# Shaping a minibinder against a DUF3293 protein

The starting design is a helical minibinder of 66 residues, set against a DUF3293 domain-containing protein from Betaproteobacteria.

Target sequence: MLYCRFILNWVDAHANLPAPARWIAKADVAQQSNQRVTRRPSPQLEGFLFSESQIPRATIQAYLETHYQVHGSTPVLLKIGEGNATLAAIHRLNGVESSAFVTACNPFSEPLDDAANADRQKALALELMQRGLTFIEGVGQHPSNDWTGEASFLVLGVSVEEAKELGERFGQNAIVWAGSDAVPQLMLLR

Starting binder: MTIEEILAEGLSYAKGGEDEKMTEAVKALTNEEITAVKKEALKDKDQDAKIALYKVLSQVKFERPQ

Computed backbone of the complex, before any changes:
Amino acid sequence: MLYCRFILNWVDAHANLPAPARWIAKADVAQQSNQRVTRRPSPQLEGFLFSESQIPRATIQAYLETHYQVHGSTPVLLKIGEGNATLAAIHRLNGVESSAFVTACNPFSEPLDDAANADRQKALALELMQRGLTFIEGVGQHPSNDWTGEASFLVLGVSVEEAKELGERFGQNAIVWAGSDAVPQLMLLR
Amino acid sequence: MTIEEILAEGLSYAKGGEDEKMTEAVKALTNEEITAVKKEALKDKDQDAKIALYKVLSQVKFERPQ
């Protein structure tokens, strides 16, 4: 609740901030960009351009600025577009090549109360357990606000396709995914 | 202890909200035992207890130097 209300308030205050188009376009293009695609955008790629996304620009900018924190005795701070040596070590030590930062809270960035969000996180946890996935509690928190962040999970060993499917299943605008280079990427699902 | 006995103790701590005892019990497990208990926990009917235990099993293994 507090994180989602923070995002909505931040969006209102920062409605005209530009977003880095390179990172916004990666939801579809990241799977294809490893193939050096230089073609003009297809109609499906246009749905991921900042100006044509169903997600408001200021909301996307807030996601790009959010600190994605993984809880633990040595907390991990993930930032979109910044390589993370601690995350790379986590992947190696757990025998995985990728991870995703995912929440079920506040579908489509529409605030729910704490009890509804707890129920949604419970449903996500059960789904992850059923898939045999390891997940670690975390929080997405914007640095310019002192509100409590949005409860989330770092999910180990998920492909970009499985991470997208999880985000879509739980009504999310975006997910964060990191592959073998341990660079967290924002993946827009709308 | 058998995997079933470890699971029952862990679920008992989870139901009682005894998070510190649950964590200490899990820290005594090998990674192989953690994996086996996670698999057996899926079968339990108490959703809150098995989620709580699964989170601790995952966290303890996550923090181990491997």

The binder's fourth helix makes most of the contacts, crossing a target helix (Lys122 to Met129) and neighbouring strands (Phe135 to Glu137, plus Phe153) before reaching the loop at Ser73. Its third helix touches the target's Met129 and Thr134.

Every structure here is computed, and every binding outcome is a prediction from a modelled interface, not a measurement. Each design alters the template, meaning the best binder so far.

## Design 1: p.Glu63Asp

The predicted grip of the p.Glu63Asp variant tightens. Near the end of the binder's fourth helix, Glu63 hydrogen-bonds to the backbone of target Ser73. The shorter aspartate keeps that bond, adds another to Ser73 and rests against Gly72, suggesting a closer fit to this loop. Binder Gln59 also gains a bond to the target's His71 backbone. This becomes the template.

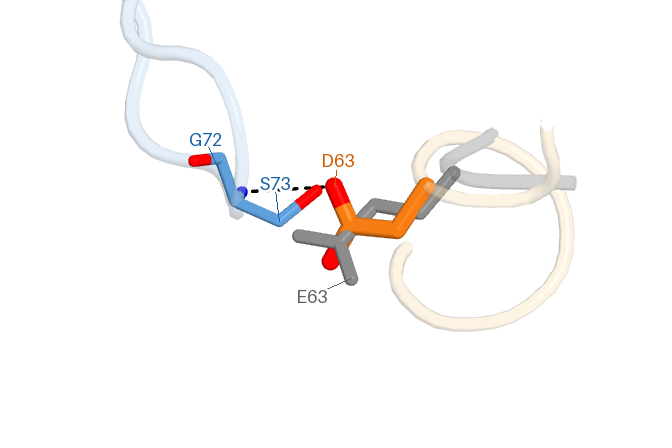
The p.Glu63Asp substitution beside Gly72 and Ser73, with the old side chain gray, the new one orange and target residues blue. Throughout, dashed lines are the polar contacts of just the one model drawn; only those that persist from model to model count as bonds in the text.

## Design 2: p.Phe62Ile

The p.Phe62Ile variant is predicted to be a much weaker binder than the template. Phenylalanine lies against the target's Val70, Ile90 and Ile136, whereas isoleucine reaches only the latter two. A short, branched side chain may fit this hydrophobic patch poorly.

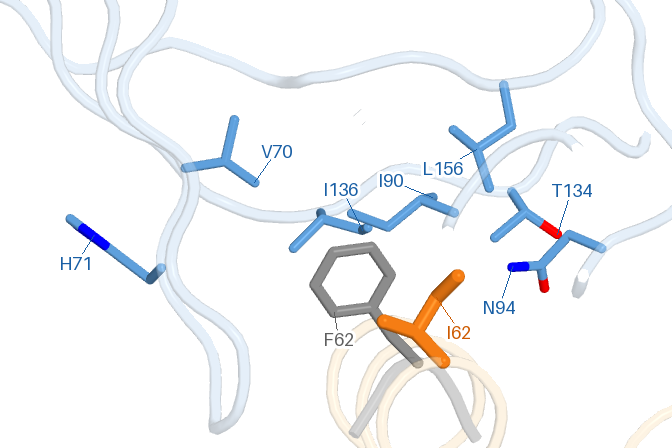
The p.Phe62Ile substitution among target residues including Val70, Ile90 and Ile136.

## Design 3: p.Gln47Gly and p.Lys55Asn

Given p.Gln47Gly and p.Lys55Asn, the variant is expected to fall far short of the template. In the template, Gln47 leans on target Lys122 and Leu126, while Lys55 lies across Phe135 and Phe153 and forms a salt bridge with Glu137. The variant has no reliable modelled position, and either substitution could be responsible.

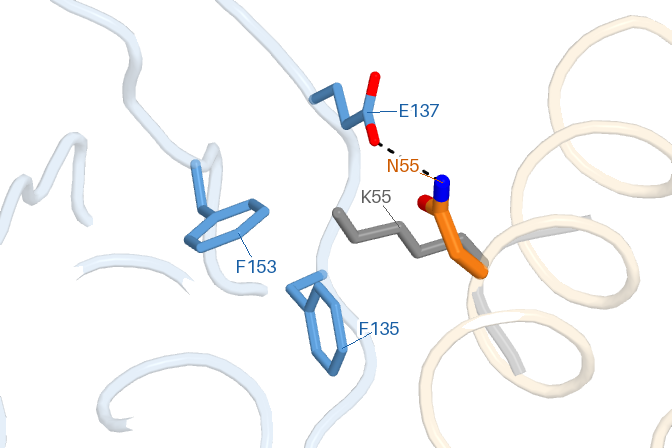
The p.Lys55Asn substitution near target Phe135, Glu137 and Phe153.

## Design 4: p.Tyr54Leu and p.Asp63Trp

With p.Tyr54Leu and p.Asp63Trp, the predicted interaction is badly undermined. The pair removes a ring that contacts target Met129 and Phe135 and bonds to the Leu133 backbone, along with the aspartate holding Ser73. How the variant docks is uncertain, and the two effects cannot be separated.

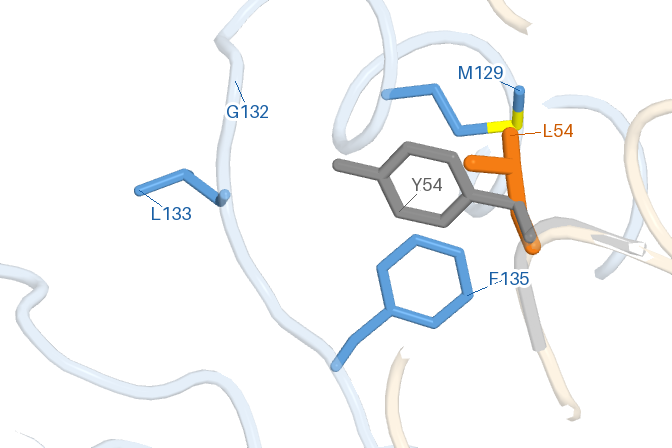
The p.Tyr54Leu substitution near target Met129, Leu133 and Phe135, with the variant laid onto the template's pose.

## Design 5: p.Gln59Glu

With p.Gln59Glu, the modelled grip loosens sharply. This fourth-helix position loses its hydrogen bond to the target's His71 backbone. Glutamate touches Ile136 instead, but it cannot donate a hydrogen bond as the amide can, and it brings negative charge close to target Glu137.

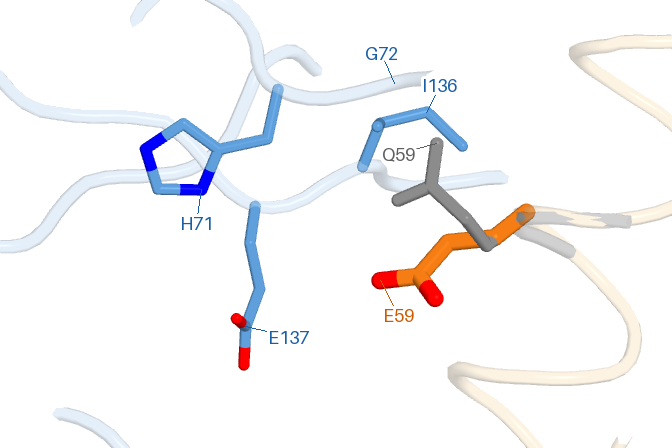
The p.Gln59Glu substitution near target His71, Ile136 and Glu137.

## Design 6: p.Lys38Thr and p.Lys50Leu

The variant carrying p.Lys38Thr and p.Lys50Leu is predicted to bind far more weakly than the template. On the third helix, Lys38 normally bonds to target Thr134, and on the fourth, Lys50 rests on Met129. Both replacements are shorter and uncharged, but without a trustworthy docked structure neither can be singled out.

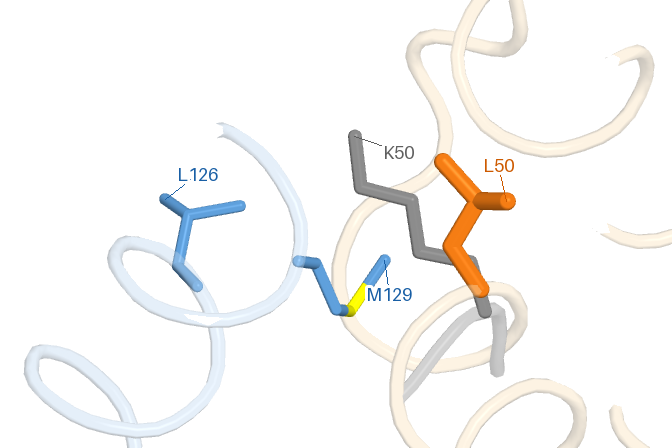
The p.Lys50Leu substitution beside target Leu126 and Met129.

## Design 7: p.Gln59Arg

Given p.Gln59Arg, binding is expected to fall well below the template's. Arginine gives up the His71 bond and only grazes target Ile136. Binder Phe62 also loses target Val70, and Asp63 loses Gly72. Since both charges fare badly here, the neutral amide's backbone bond probably matters.

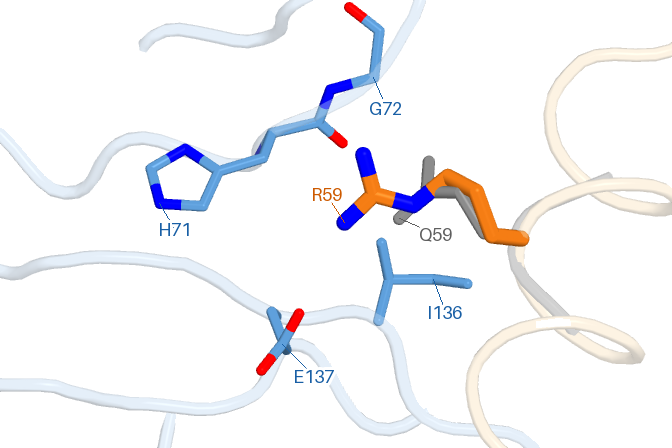
The p.Gln59Arg substitution near target His71, Gly72, Ile136 and Glu137.

## Design 8: p.Lys55Asn

Due to p.Lys55Asn alone, the computed interaction is severely undermined. Asparagine hydrogen-bonds to target Glu137, but the salt bridge and the packing against Phe135 and Phe153 disappear, and binder Ile51 slips off Met129. Lysine appears to supply both a charge and a greasy stem. This substitution could account for the loss in Design 3 by itself.

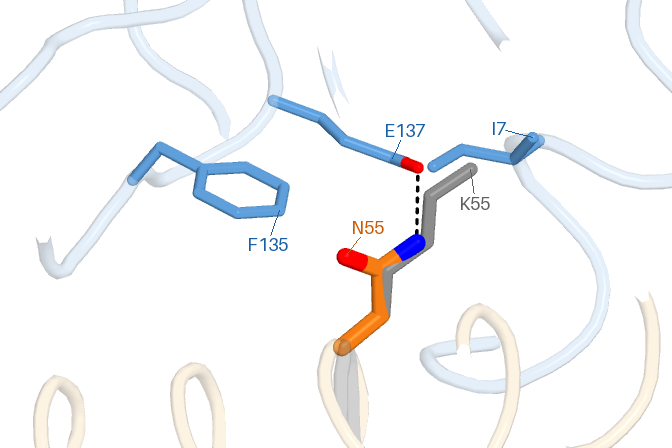
The p.Lys55Asn substitution near target Phe135 and Glu137, with the old binder laid onto the new pose.

## Design 9: p.Tyr54Arg

The predicted grip of the p.Tyr54Arg variant loosens greatly, and the model cannot place it with confidence. A flexible, charged side chain is plausibly a poor stand-in for a ring against the target's nonpolar Met129 and Phe135.

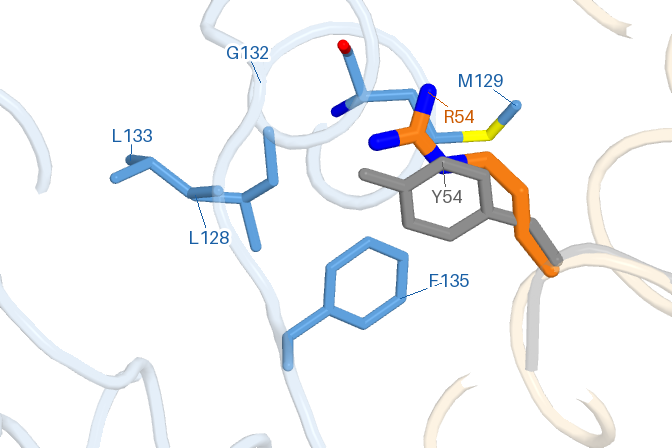
The p.Tyr54Arg substitution near target Met129, Leu133 and Phe135, with the variant laid onto the template's pose.

## Design 10: p.Gln47Asp and p.Lys55Arg

Combining p.Gln47Asp and p.Lys55Arg gives a weaker predicted binder than the template. Asp47 keeps target Leu126 but loses Lys122. Arg55 preserves the Glu137 salt bridge yet leaves Phe135 and Phe153. Charge alone may not suffice at position 55, though either substitution could contribute.

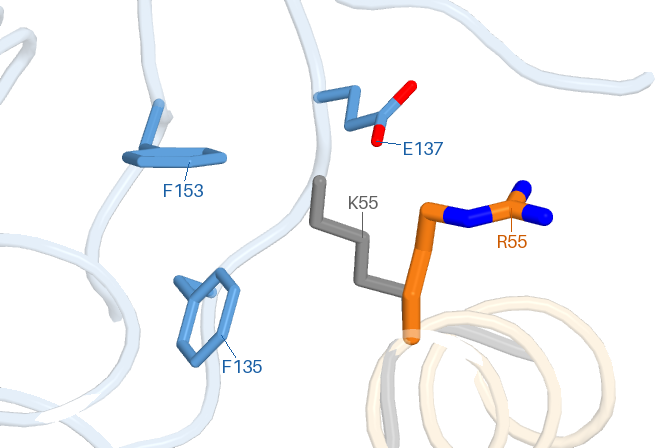
The p.Lys55Arg substitution beside target Phe135, Glu137 and Phe153.

## Design 11: p.Tyr54His

Given p.Tyr54His, the variant is expected to surpass the template. The smaller ring still sits against target Met129 and Phe135, although the Leu133 backbone bond goes, as does the bond from binder Lys38 to Thr134. These contacts do not explain the gain, but they suggest that tyrosine's hydroxyl is dispensable. His54 is carried forward.

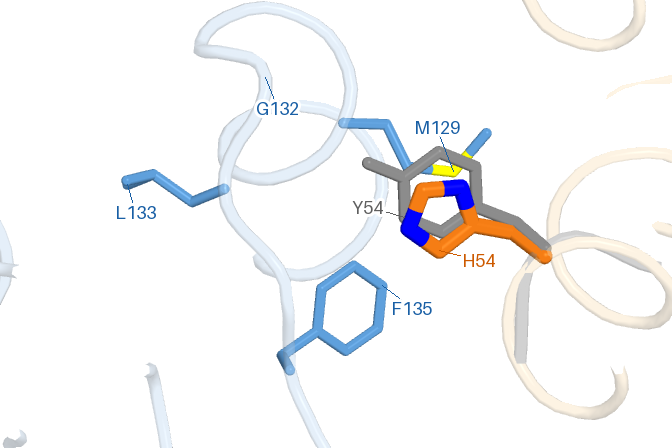
The p.Tyr54His substitution near target Met129, Leu133 and Phe135.

## Design 12: p.Leu42Val and p.Phe62Met

With p.Leu42Val and p.Phe62Met, the modelled interaction is reinforced. On the third helix, Val42 keeps target Met129 and releases Gln130. Met62 retains Ile90 and Ile136 but misses Val70, just as isoleucine did, so losing Val70 is unlikely to explain Design 2 fully. Methionine's flexible, unbranched chain may settle in more easily.

Elsewhere, binder Lys38 regains Thr134, His54 bonds to the Phe135 backbone and Lys61 meets Leu93, while Asp63 leaves Gly72. The credit cannot be divided, and both substitutions enter the template.

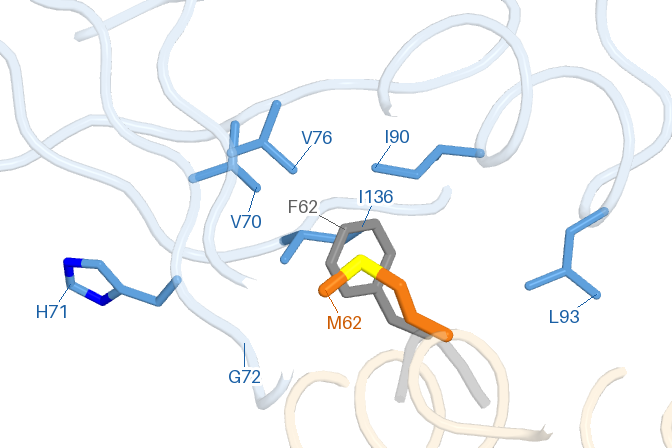
The p.Phe62Met substitution among target residues including Val70, Ile90, Leu93 and Ile136.

## Design 13: p.Asp48Ser

With p.Asp48Ser, the predicted grip neither tightens nor loosens appreciably. Early in the fourth helix, a salt bridge to target Lys122 becomes a hydrogen bond, so a neutral polar partner seems sufficient. The template keeps Asp48.

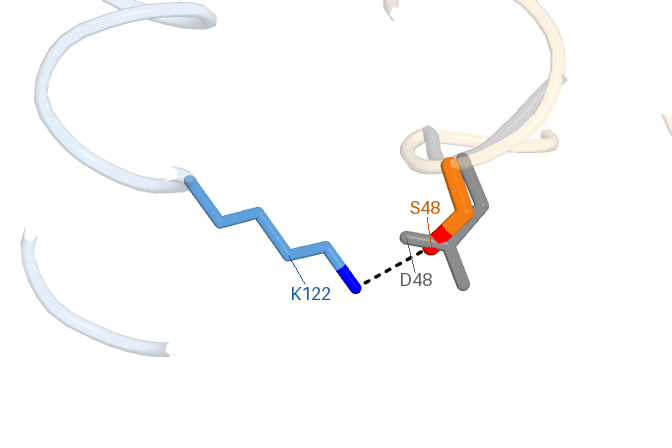
The p.Asp48Ser substitution beside target Lys122.

## Design 14: p.Ile51Gln

The p.Ile51Gln variant is a far weaker binder in the prediction, with no dependable docking arrangement. Isoleucine nestles against Ala125 and Leu126 on the target helix, a nonpolar surface that probably offers an amide little in return for shedding water.

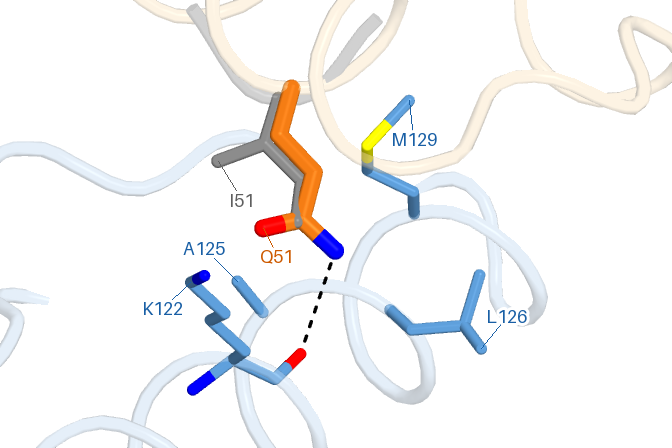
The p.Ile51Gln substitution facing target Lys122, Ala125, Leu126 and Met129.

## Design 15: p.Lys50Tyr

Given p.Lys50Tyr, the variant is expected to trail the template by a wide margin. Lysine lies along target Met129, but where the tyrosine variant sits is unresolved. Lysine's flexibility or charge may matter, and the leucine in Design 6 also lacks that combination.

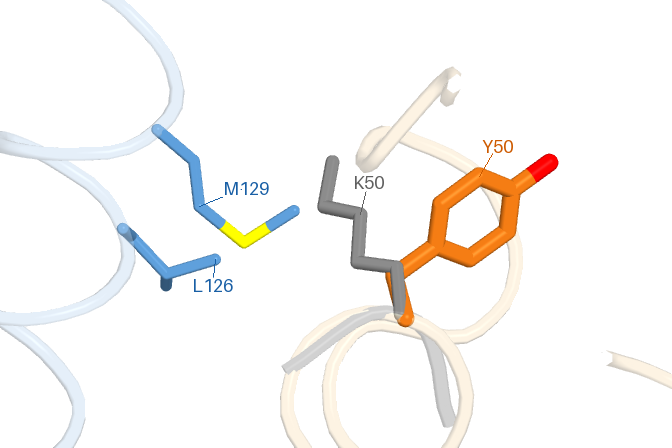
The p.Lys50Tyr substitution near target Leu126 and Met129.

## Design 16: p.Lys38Val and p.Ile51Asp

Due to p.Lys38Val and p.Ile51Asp, the predicted interaction is heavily undermined, and no convincing complex emerges. Valine's side chain cannot bond to target Thr134, and aspartate would put a charge against Ala125 and Leu126. The latter echoes Design 14, though it is not isolated here.

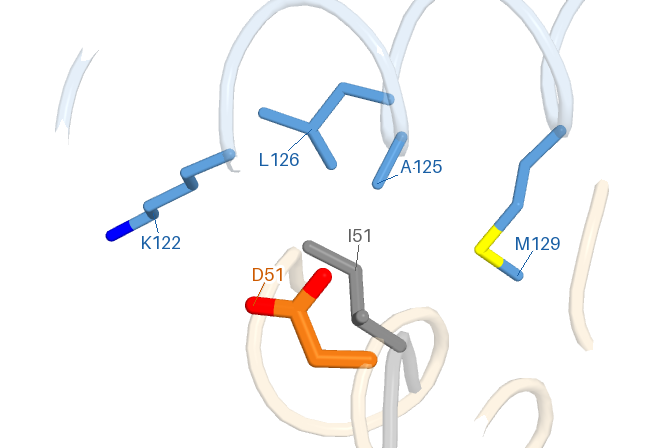
The p.Ile51Asp substitution near target Ala125 and Leu126, with the variant laid onto the template's pose.

## Design 17: p.Ala41Met

The modelled grip of the p.Ala41Met variant loosens. From the third helix, alanine only brushes target Met129, whereas methionine presses against it. Binder Met62 gains Val70, but Lys55 loses Phe135 and Phe153. The extra bulk may shift the binder away from more valuable contacts.

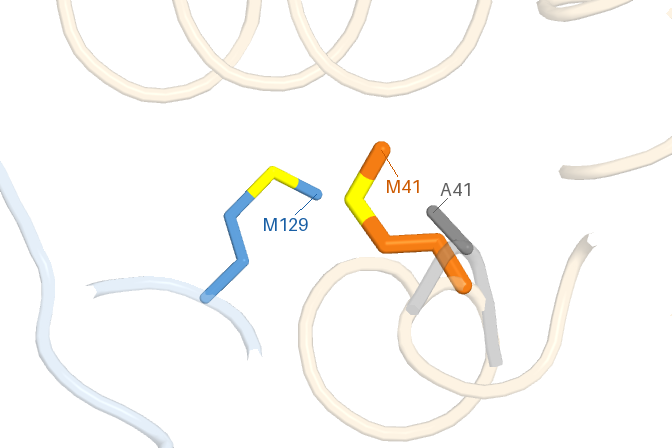
The p.Ala41Met substitution beside target Met129.

## Design 18: p.His54Ile

The p.His54Ile variant is predicted to bind much more weakly than the template, and its placement is doubtful. Isoleucine can reproduce neither histidine's flat face against target Met129 and Phe135 nor its bond to the Phe135 backbone. Hydrophobicity alone appears insufficient.

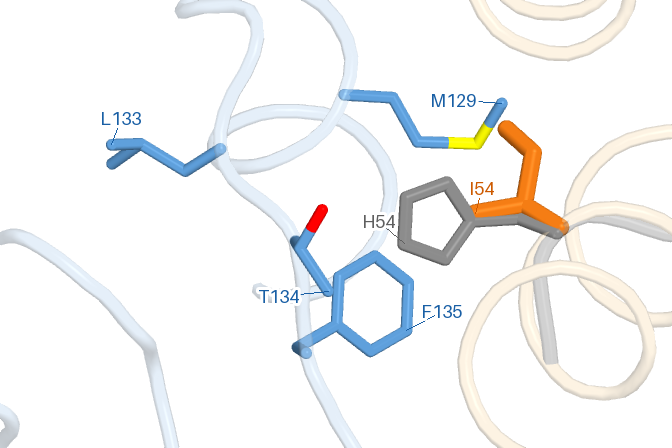
The p.His54Ile substitution near target Met129 and Phe135, with the variant laid onto the template's pose.

## The resulting binder

The best is Design 12, which carries p.Leu42Val, p.Tyr54His, p.Phe62Met and p.Glu63Asp. It is predicted to bind far better than the starting design, with a confidently modelled interface.

Final binder: MTIEEILAEGLSYAKGGEDEKMTEAVKALTNEEITAVKKEAVKDKDQDAKIALHKVLSQVKMDRPQ

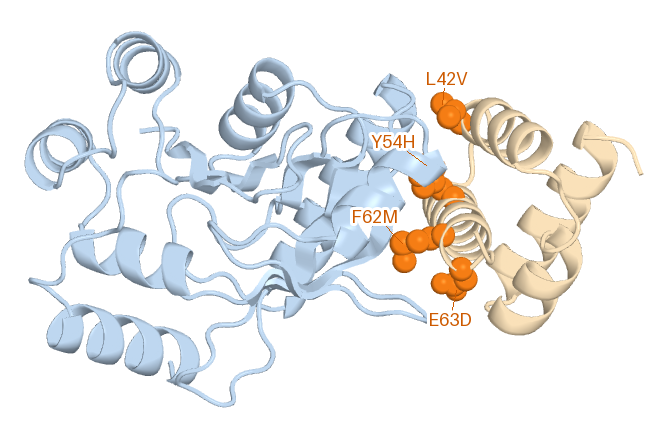
The whole final complex, with the target pale blue, the binder pale orange and side chains that differ from the start as orange spheres.

## What this target wants

The predictions favor an interface carried by the binder's fourth helix. Against the target's Ala125, Leu126 and Met129, they favor nonpolar Ile51 and flexible Lys50. Position 54 suits an aromatic ring, preferably histidine, against Met129 and Phe135. Lys55 pairs with Glu137 while covering Phe135 and Phe153.

Further along, they favor neutral Gln59 for the His71 backbone, a hydrophobic side chain at 62 for Ile90 and Ile136, and short, polar Asp63 for Ser73. Met62 is supported only in combination with Val42. Position 48 accepts aspartate or serine opposite Lys122.

The predictions argue against polar residues at 51, non-aromatic ones at 54, either charge at 59, asparagine at 55, isoleucine at 62, tyrosine at 50 and added bulk at 41.